Interviewer: The target is UPF0435 protein FQV30_17105, from Bacilli: MDLSKPSNENVTFMIEEIKTKLRMVNVDAMKPEHFNASQYEDLRELYEMVAKRDSFSPNEMEAIASELGSLRK

The starting antibody Fv, with VH and VL each numbered sequentially: VH: EVQLQQSGAELVKPGASVKLSCKASGYTFTSHQIHWVKQRPGQGLEWIGLIITDVDVEYYNEKFKTRATLTVDKSSSTAYMQLSSLTSEDSAVYYCARLNDDNDAYYFAVWGTGTTVTVSS VL: QIVLTQSPALMAASPGEKVTITCSVSSSSSSSYSHWYQQKSETSPKPWIYGTSNLASGVPIRFSGSGSGTSYSLTISSLEAEDAATYYCQQWDGQDPTFGGGTKLEIK

Modelled complex:
Amino acid sequence: MDLSKPSNENVTFMIEEIKTKLRMVNVDAMKPEHFNASQYEDLRELYEMVAKRDSFSPNEMEAIASELGSLRK
Amino acid sequence: EVQLQQSGAELVKPGASVKLSCKASGYTFTSHQIHWVKQRPGQGLEWIGLIITDVDVEYYNEKFKTRATLTVDKSSSTAYMQLSSLTSEDSAVYYCARLNDDNDAYYFAVWGTGTTVTVSS
Amino acid sequence: QIVLTQSPALMAASPGEKVTITCSVSSSSSSSYSHWYQQKSETSPKPWIYGTSNLASGVPIRFSGSGSGTSYSLTISSLEAEDAATYYCQQWDGQDPTFGGGTKLEIK
């Protein structure tokens, strides 16, 4: 998956990977219908940070979920 | 004063569902996760899951993932836990709980009043 | 998943005695703090000790916590009748909280 190129498929992939790794539920409602380049980059940075780490604190999980929620704006 | 007030005792039949409530007061409801914990009589504490109240994201203990559903009503500052397909093993006291305010220690600083669920044939 | 094993599961002691309750953790890779809760019959758990050694608000100074790695303890320097309760340790395994099985402390 080439994440350097914004696409709806890449957004879905990244959200699903974050959801699966963190075992989150009800994340699908956070997928934006539209996104700009800044939102895409923010999601990619978040995805890459999550992909590198093995564990998260309760507050870190909350921050990740809140960041995903902000993409719908 | 931060409080978590839980709904009253439930007597239910096997196979049914129950929905428990946890009303928060004394703080901004969306600023903290709500956790749920089970305690069977004479037994220890078992974590069920949490809901991130701002964004409605749920996270479960795998043991409960298929039968428990956590929701919130932000307008009433109330968290809910629905537990389905009840068996006698679900007879317990159920607590909601909230973490402390500080970011450098994570412990359950506030516990709800508890709801006793009795599953009887 | 880490496993927290408390010892003893049940004990009795007389007022004035020193009491020590232990919490063993199955994996040293769990480099975190032990938290402790006090629960009396028919009531909700109360935060008692957090971050291994810090007393929660209102907890008497006769209580202390210590430990590191895979071994943690709660100590009461001089037992009082009001200390009869069940004590639970808890740690975070990443974002998953895990509780010990509890130690029920009774007064002789």

Designer: All structures and binding outcomes here come from computed predictions, not measurements.

Interviewer: What happens with VH D56S and Y106F?

Designer: Predicted affinity stays about level, so the start remains our reference. VH 56, in CDR-H2, hydrogen bonds to target N26 through its backbone, which serine preserves. In CDR-H3, phenylalanine lies against target P58 and N59 as tyrosine does, and also reaches S57. The hydroxyl seems dispensable.

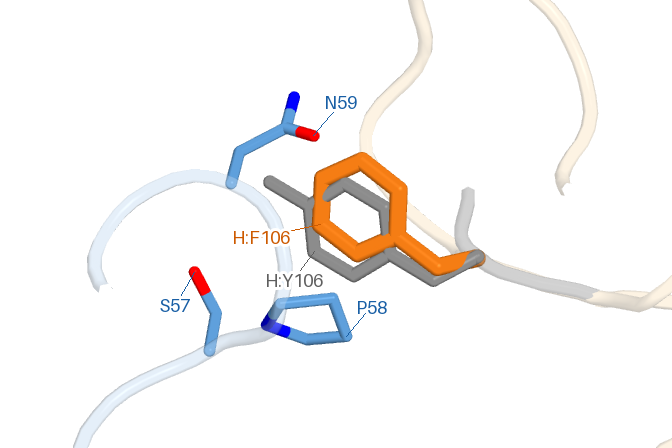
VH Y106F beside target S57, P58 and N59, with the old side chain gray, the new one orange and target residues blue. Throughout, dashed lines are the polar contacts of just the one model drawn; the discussion ignores those that don't recur across predictions.

Interviewer: And VH T30S, V55A, V57F and Y59N together?

Designer: Predicted affinity decreases sharply, and no reliable pose emerges. In the reference, VH T30 makes no lasting contact, but the others cover a largely hydrophobic patch: VH V55 meets target M30 and A65, VH V57 meets those plus M24 and V27, and VH Y59 meets L22, R23 and M61. Reshaping so much may spoil the fit, though no single mutation can be blamed.

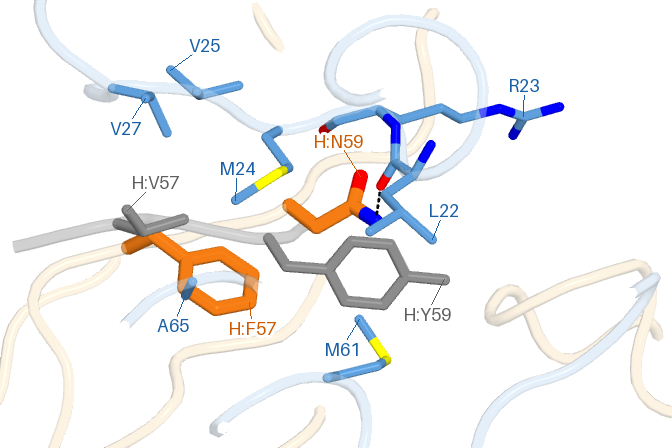
VH V57F and Y59N with target L22, R23, M24, V25, V27, M61 and A65.

Interviewer: What about VH S31A with L99I?

Designer: There is no real change in predicted affinity, and neither is kept. VH 31, in CDR-H1, only grazes target E62 either way. VH 99, in CDR-H3, brushes target P58, and as isoleucine also N59. Such light contacts apparently tolerate conservative swaps.

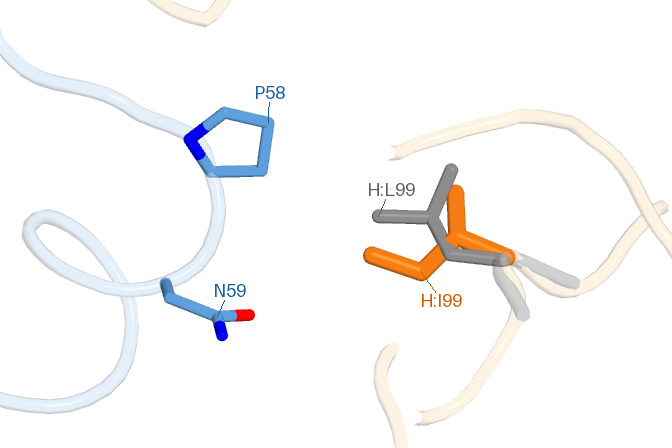
VH L99I near target P58 and N59.

Interviewer: What does VH Y106E do?

Designer: Predicted affinity increases, making this the reference. Where tyrosine rests on target P58 and N59, glutamate hydrogen bonds to S57 and N59. Its carboxylate plausibly suits these polar groups at the start of a helix. VH Q33 also gains a hydrogen bond to target E62, while VH N103 loses its bond to target N59.

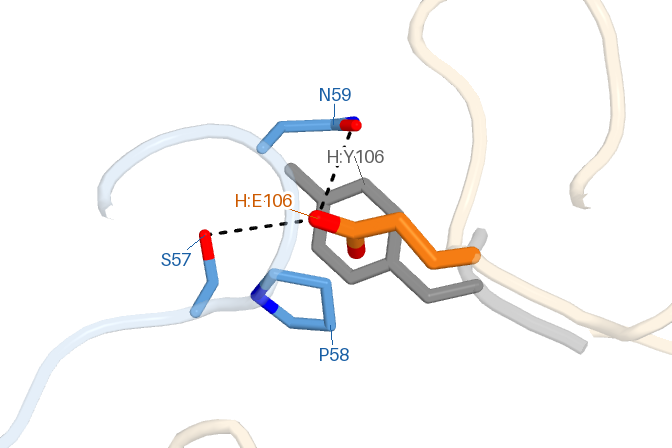
VH Y106E with target S57, P58 and N59.

Interviewer: How about VH I52L and V57Y?

Designer: They bring a large decrease in predicted affinity. VH 52 still sits against target E62. Tyrosine at VH 57 bonds to the target L22 backbone and reaches M61, but gives up valine's contact with V27. The backbone hydrogen bonds from VH D56 and E58 to target N26 and V25 disappear, as does the bond from VH D54 to target S66. I suspect the ring pushes CDR-H2 out of place, although leucine may contribute.

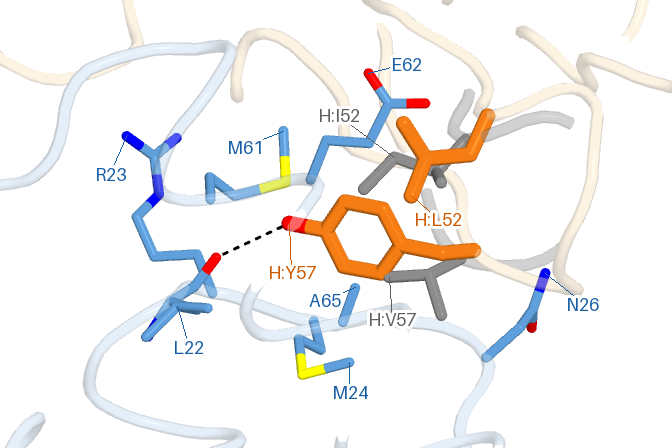
VH V57Y and I52L with target L22, R23, M24, N26, M61, E62 and A65.

Interviewer: Suppose we combine VH S31D and L99I with VL G94A and Q95N?

Designer: Predicted affinity decreases steeply, and the contacts don't really explain why. VH 31 and 99 stay peripheral. In CDR-L3, VL A94 presses on target S55, which glycine only skims, while VL N95 keeps the backbone bond to target F56 and the contact with M61. VH D54 loses its bond to target S66. Losing glycine's flexibility, or placing aspartate near target E62, could be costly.

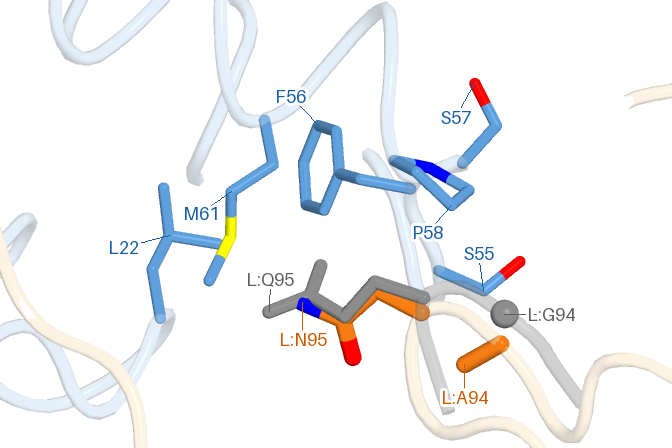
VL Q95N and G94A with target L22, S55, F56, S57, P58 and M61.

Interviewer: What comes of VH Y59L with E106M?

Designer: Predicted affinity is roughly unchanged, so the reference stands. Leucine still contacts target R23 and M61, but loses L22 and the hydrogen bond to R23, whose partner becomes the VH Y60 backbone. Methionine trades glutamate's hydrogen bonds for packing on target P58 and N59. Those bonds may be replaceable, or the two mutations may offset each other.

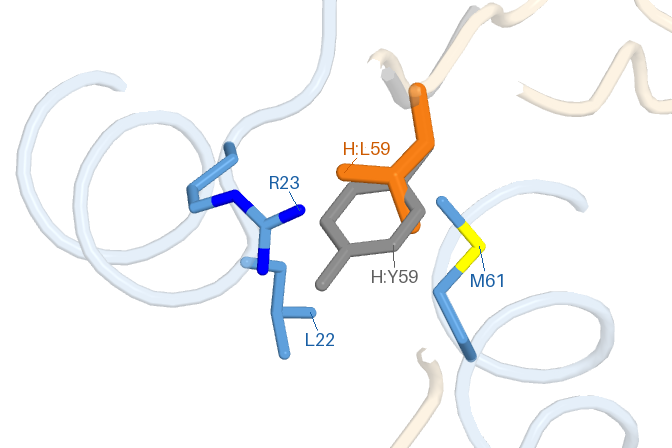
VH Y59L with target L22, R23 and M61.

Interviewer: And VH E106R with VL G94S?

Designer: Here predicted affinity decreases greatly, with no trustworthy pose to inspect. Arginine puts a long, positive side chain where glutamate bonds to target S57 and N59, and serine adds bulk where glycine skims target S55 through P58. Either could be responsible.

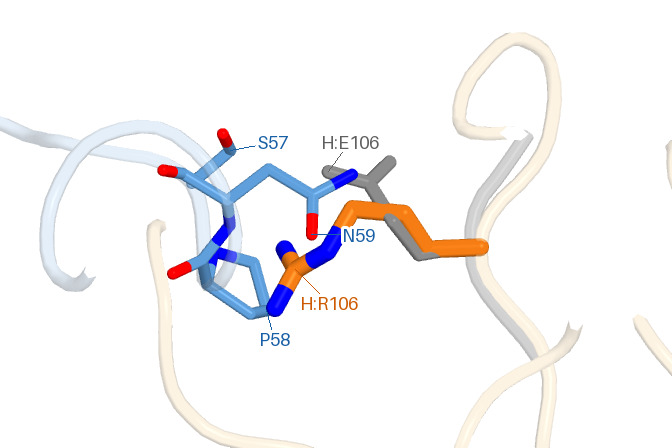
VH E106R, overlaid on the reference pose, with target S57, P58 and N59.

Interviewer: What about VH L50M and D54S?

Designer: Predicted affinity increases, and both enter the reference. Methionine lightly touches target M61, where leucine has no stable contact. Serine gives up aspartate's hydrogen bond to target S66 but removes a negative charge close to target E62, which may relieve repulsion. VH Q33 also settles against target P58 and E62. The credit can't be divided between the two.

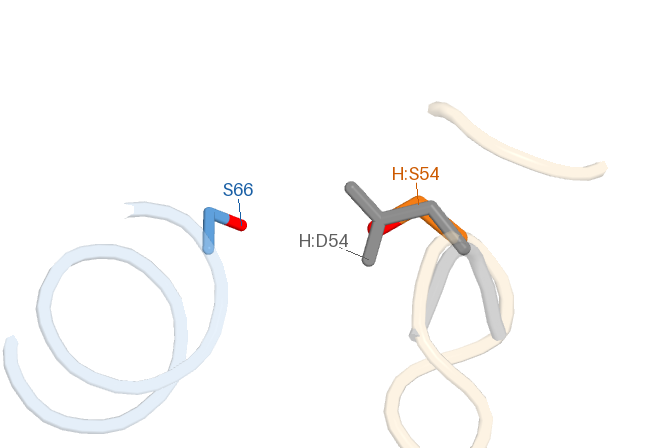
VH D54S beside target S66.

Interviewer: How does VH D56E fare by itself?

Designer: Predicted affinity holds steady, and we leave it out. The hydrogen bond to target N26 again comes from the backbone, so a longer side chain probably adds little.

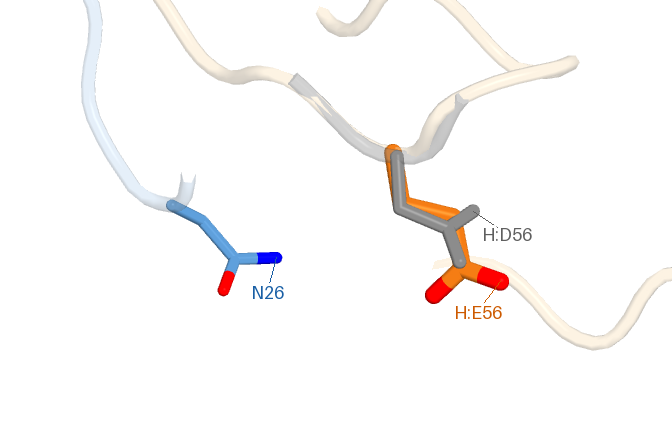
VH D56E beside target N26.

Interviewer: What if we pair VH E58Q with VL D96N?

Designer: Little happens to predicted affinity, so neither stays. Glutamine keeps the backbone pairing with target V25, though it loses the packing on V25 and N26. Asparagine forfeits the salt bridge to target R23, while VH E62 packs more closely on that arginine. This particular salt bridge looks expendable.

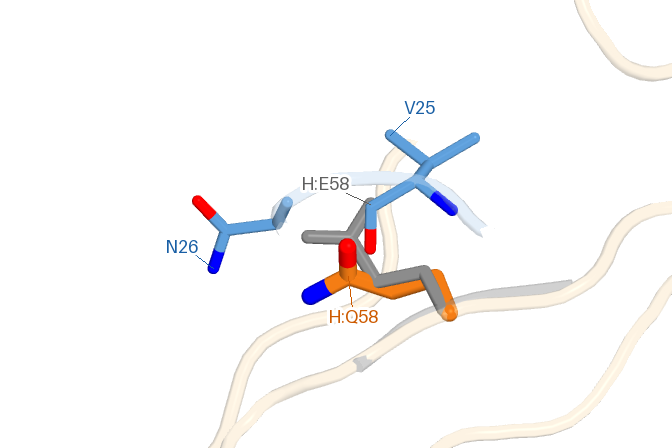
VH E58Q with target V25 and N26.

Interviewer: And VH M50L, N103G and D104G with VL Q95P?

Designer: Predicted affinity is about the same, and the reference is retained. VH 103 and 104 have no persistent target contact before or after, and VH 50 loses only a faint one. Proline at VL 95 drops the hydrogen bonds to the backbones of target L22 and F56 but still packs on M61, suggesting those bonds are optional here.

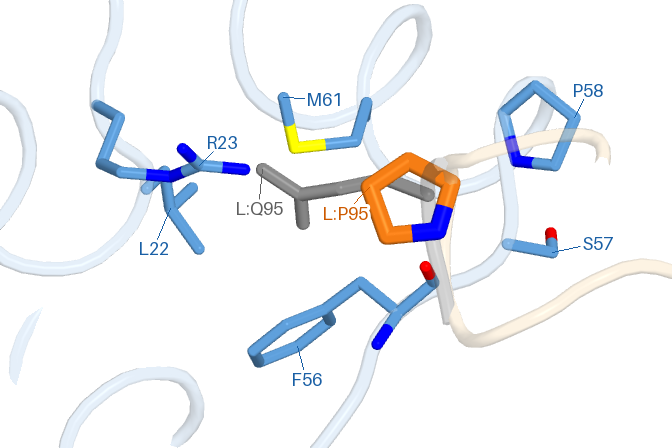
VL Q95P with target L22, R23, F56, S57, P58 and M61.

Interviewer: What follows from VH M50L, V55S, D56E and D101L?

Designer: This set increases predicted affinity and becomes the reference. Leucine returns at VH 50, now resting on target M61. VH 55 leaves target A65 and brushes N26, VH 56 keeps its backbone bond, and VH L101 just reaches target N59. The framework residues VH Y60 and E62 also engage target R23 more closely. D56E alone is neutral, so removing the CDR-H3 charge or making VH 55 polar may matter more, but neither is isolated.

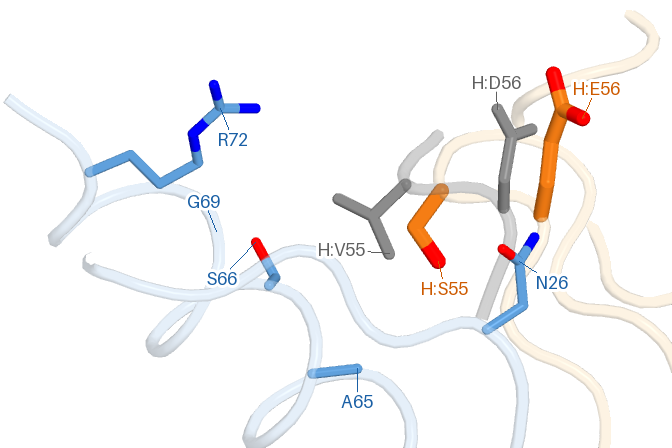
VH V55S and D56E with target N26, A65, S66, G69 and R72.

Interviewer: What does VH Y59S do?

Designer: It leaves predicted affinity much as it is and isn't adopted. Serine bonds to the target R23 backbone but loses the ring's packing on L22, R23 and M61, and the salt bridge from VH E62 to target R23 goes too. VH I52 now reaches target M61, perhaps compensating.

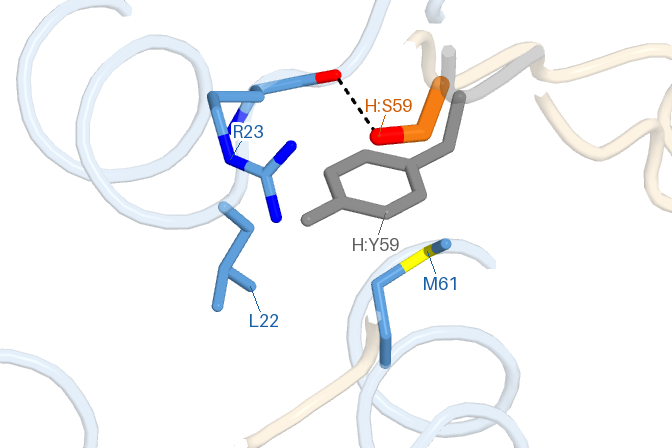
VH Y59S with target L22, R23 and M61.

Interviewer: How about VH L101Y?

Designer: Predicted affinity hardly moves, so leucine stays. Both side chains make only glancing contact with target N59, and the ring finds no new partner.

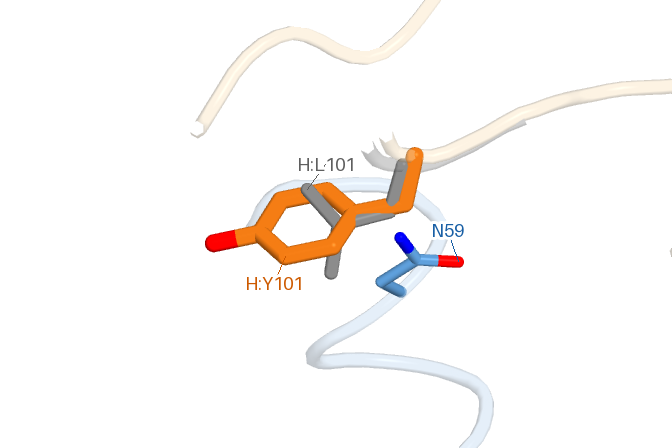
VH L101Y near target N59.

Interviewer: And VH S54E?

Designer: We see no appreciable shift in predicted affinity and keep serine. Serine grazes target E62, whereas glutamate makes no lasting contact. So negative charge here isn't always penalized: the longer side chain may escape any repulsion that aspartate feels.

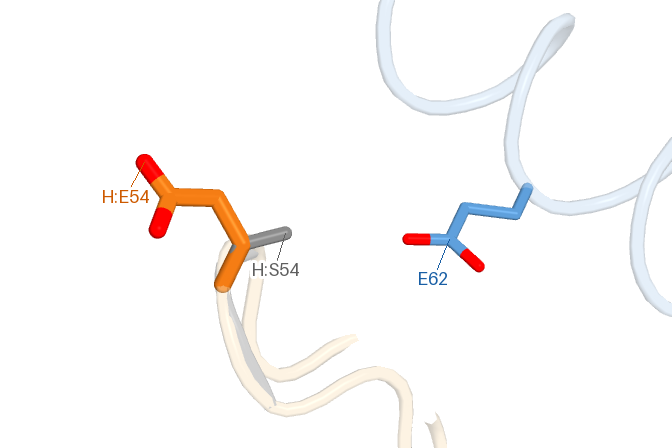
VH S54E near target E62.

Interviewer: What happens with VH I52L, S54G, V57Q and L99F?

Designer: Predicted affinity decreases markedly, and the pose becomes uncertain. Glutamine brings a polar group to where valine fits against target M24, V27 and A65. Phenylalanine enlarges a residue already resting on target P58, and VH 52 and 54 change beside target E62. Any of these might disturb the fit.

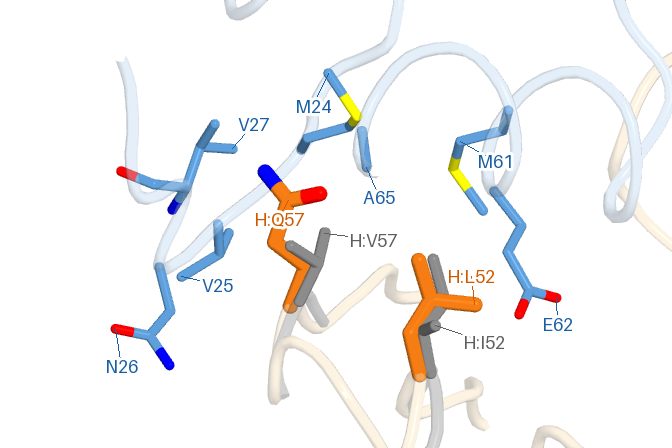
VH V57Q and I52L, overlaid on the reference pose, with target M24, V25, N26, V27, M61, E62 and A65.

Interviewer: What about VH Q33W and E56H with VL W92V and Q95Y?

Designer: The decrease in predicted affinity is large, with no dependable pose. In the reference, VH Q33 bonds to the target P58 backbone and to E62, VL W92 lies against target P58, and VL Q95 fits against target L22, F56 and M61. Adding two rings while removing another plausibly disrupts this cluster. VH 56 is a less likely cause, since it binds through its backbone.

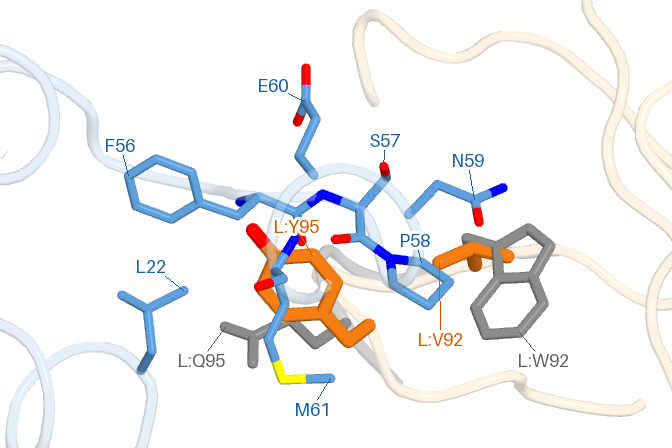
VL Q95Y and W92V, overlaid on the reference pose, with target L22, F56, S57, P58, N59, E60 and M61.

Interviewer: Which design comes out best overall?

Designer: The one carrying VH D54S, V55S, D56E, D101L and Y106E, with VL unchanged. Its predicted affinity is far above the start's, and its interface is modelled with confidence: VH: EVQLQQSGAELVKPGASVKLSCKASGYTFTSHQIHWVKQRPGQGLEWIGLIITSSEVEYYNEKFKTRATLTVDKSSSTAYMQLSSLTSEDSAVYYCARLNLDNDAEYFAVWGTGTTVTVSS VL: QIVLTQSPALMAASPGEKVTITCSVSSSSSSSYSHWYQQKSETSPKPWIYGTSNLASGVPIRFSGSGSGTSYSLTISSLEAEDAATYYCQQWDGQDPTFGGGTKLEIK

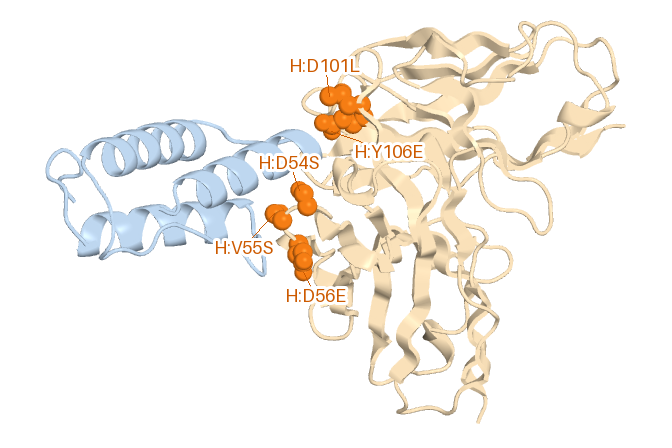
The whole final complex, with the target pale blue, the binder pale orange and side chains that differ from the start as orange spheres.

Interviewer: What does this target want from a binder?

Designer: The predictions favor a CDR-H2 whose backbone, at VH 56 and 58, bonds to target N26 and V25, with a compact hydrophobic valine at VH 57 against target M24, V27 and A65, and isoleucine at VH 52. Around target P58 they favor polar VH Q33, aliphatic VH L99 and aromatic VL W92. At VH 106, glutamate facing target S57 and N59 beats tyrosine, the only gain traced to a single mutation, though methionine may serve too.

Serines at VH 54 and 55 and an uncharged VH 101 accompany the other predicted gains. VH Y59 and VL Q95 cover target M61, and VH E62 and VL D96 pair with target R23, but these contacts allow some variation.

The predictions argue against larger side chains at VH 57 or VL G94, leucine at VH 52, arginine at VH 106 and wholesale reshaping around target P58. Each warning comes from combined mutations, so the individual culprits remain uncertain.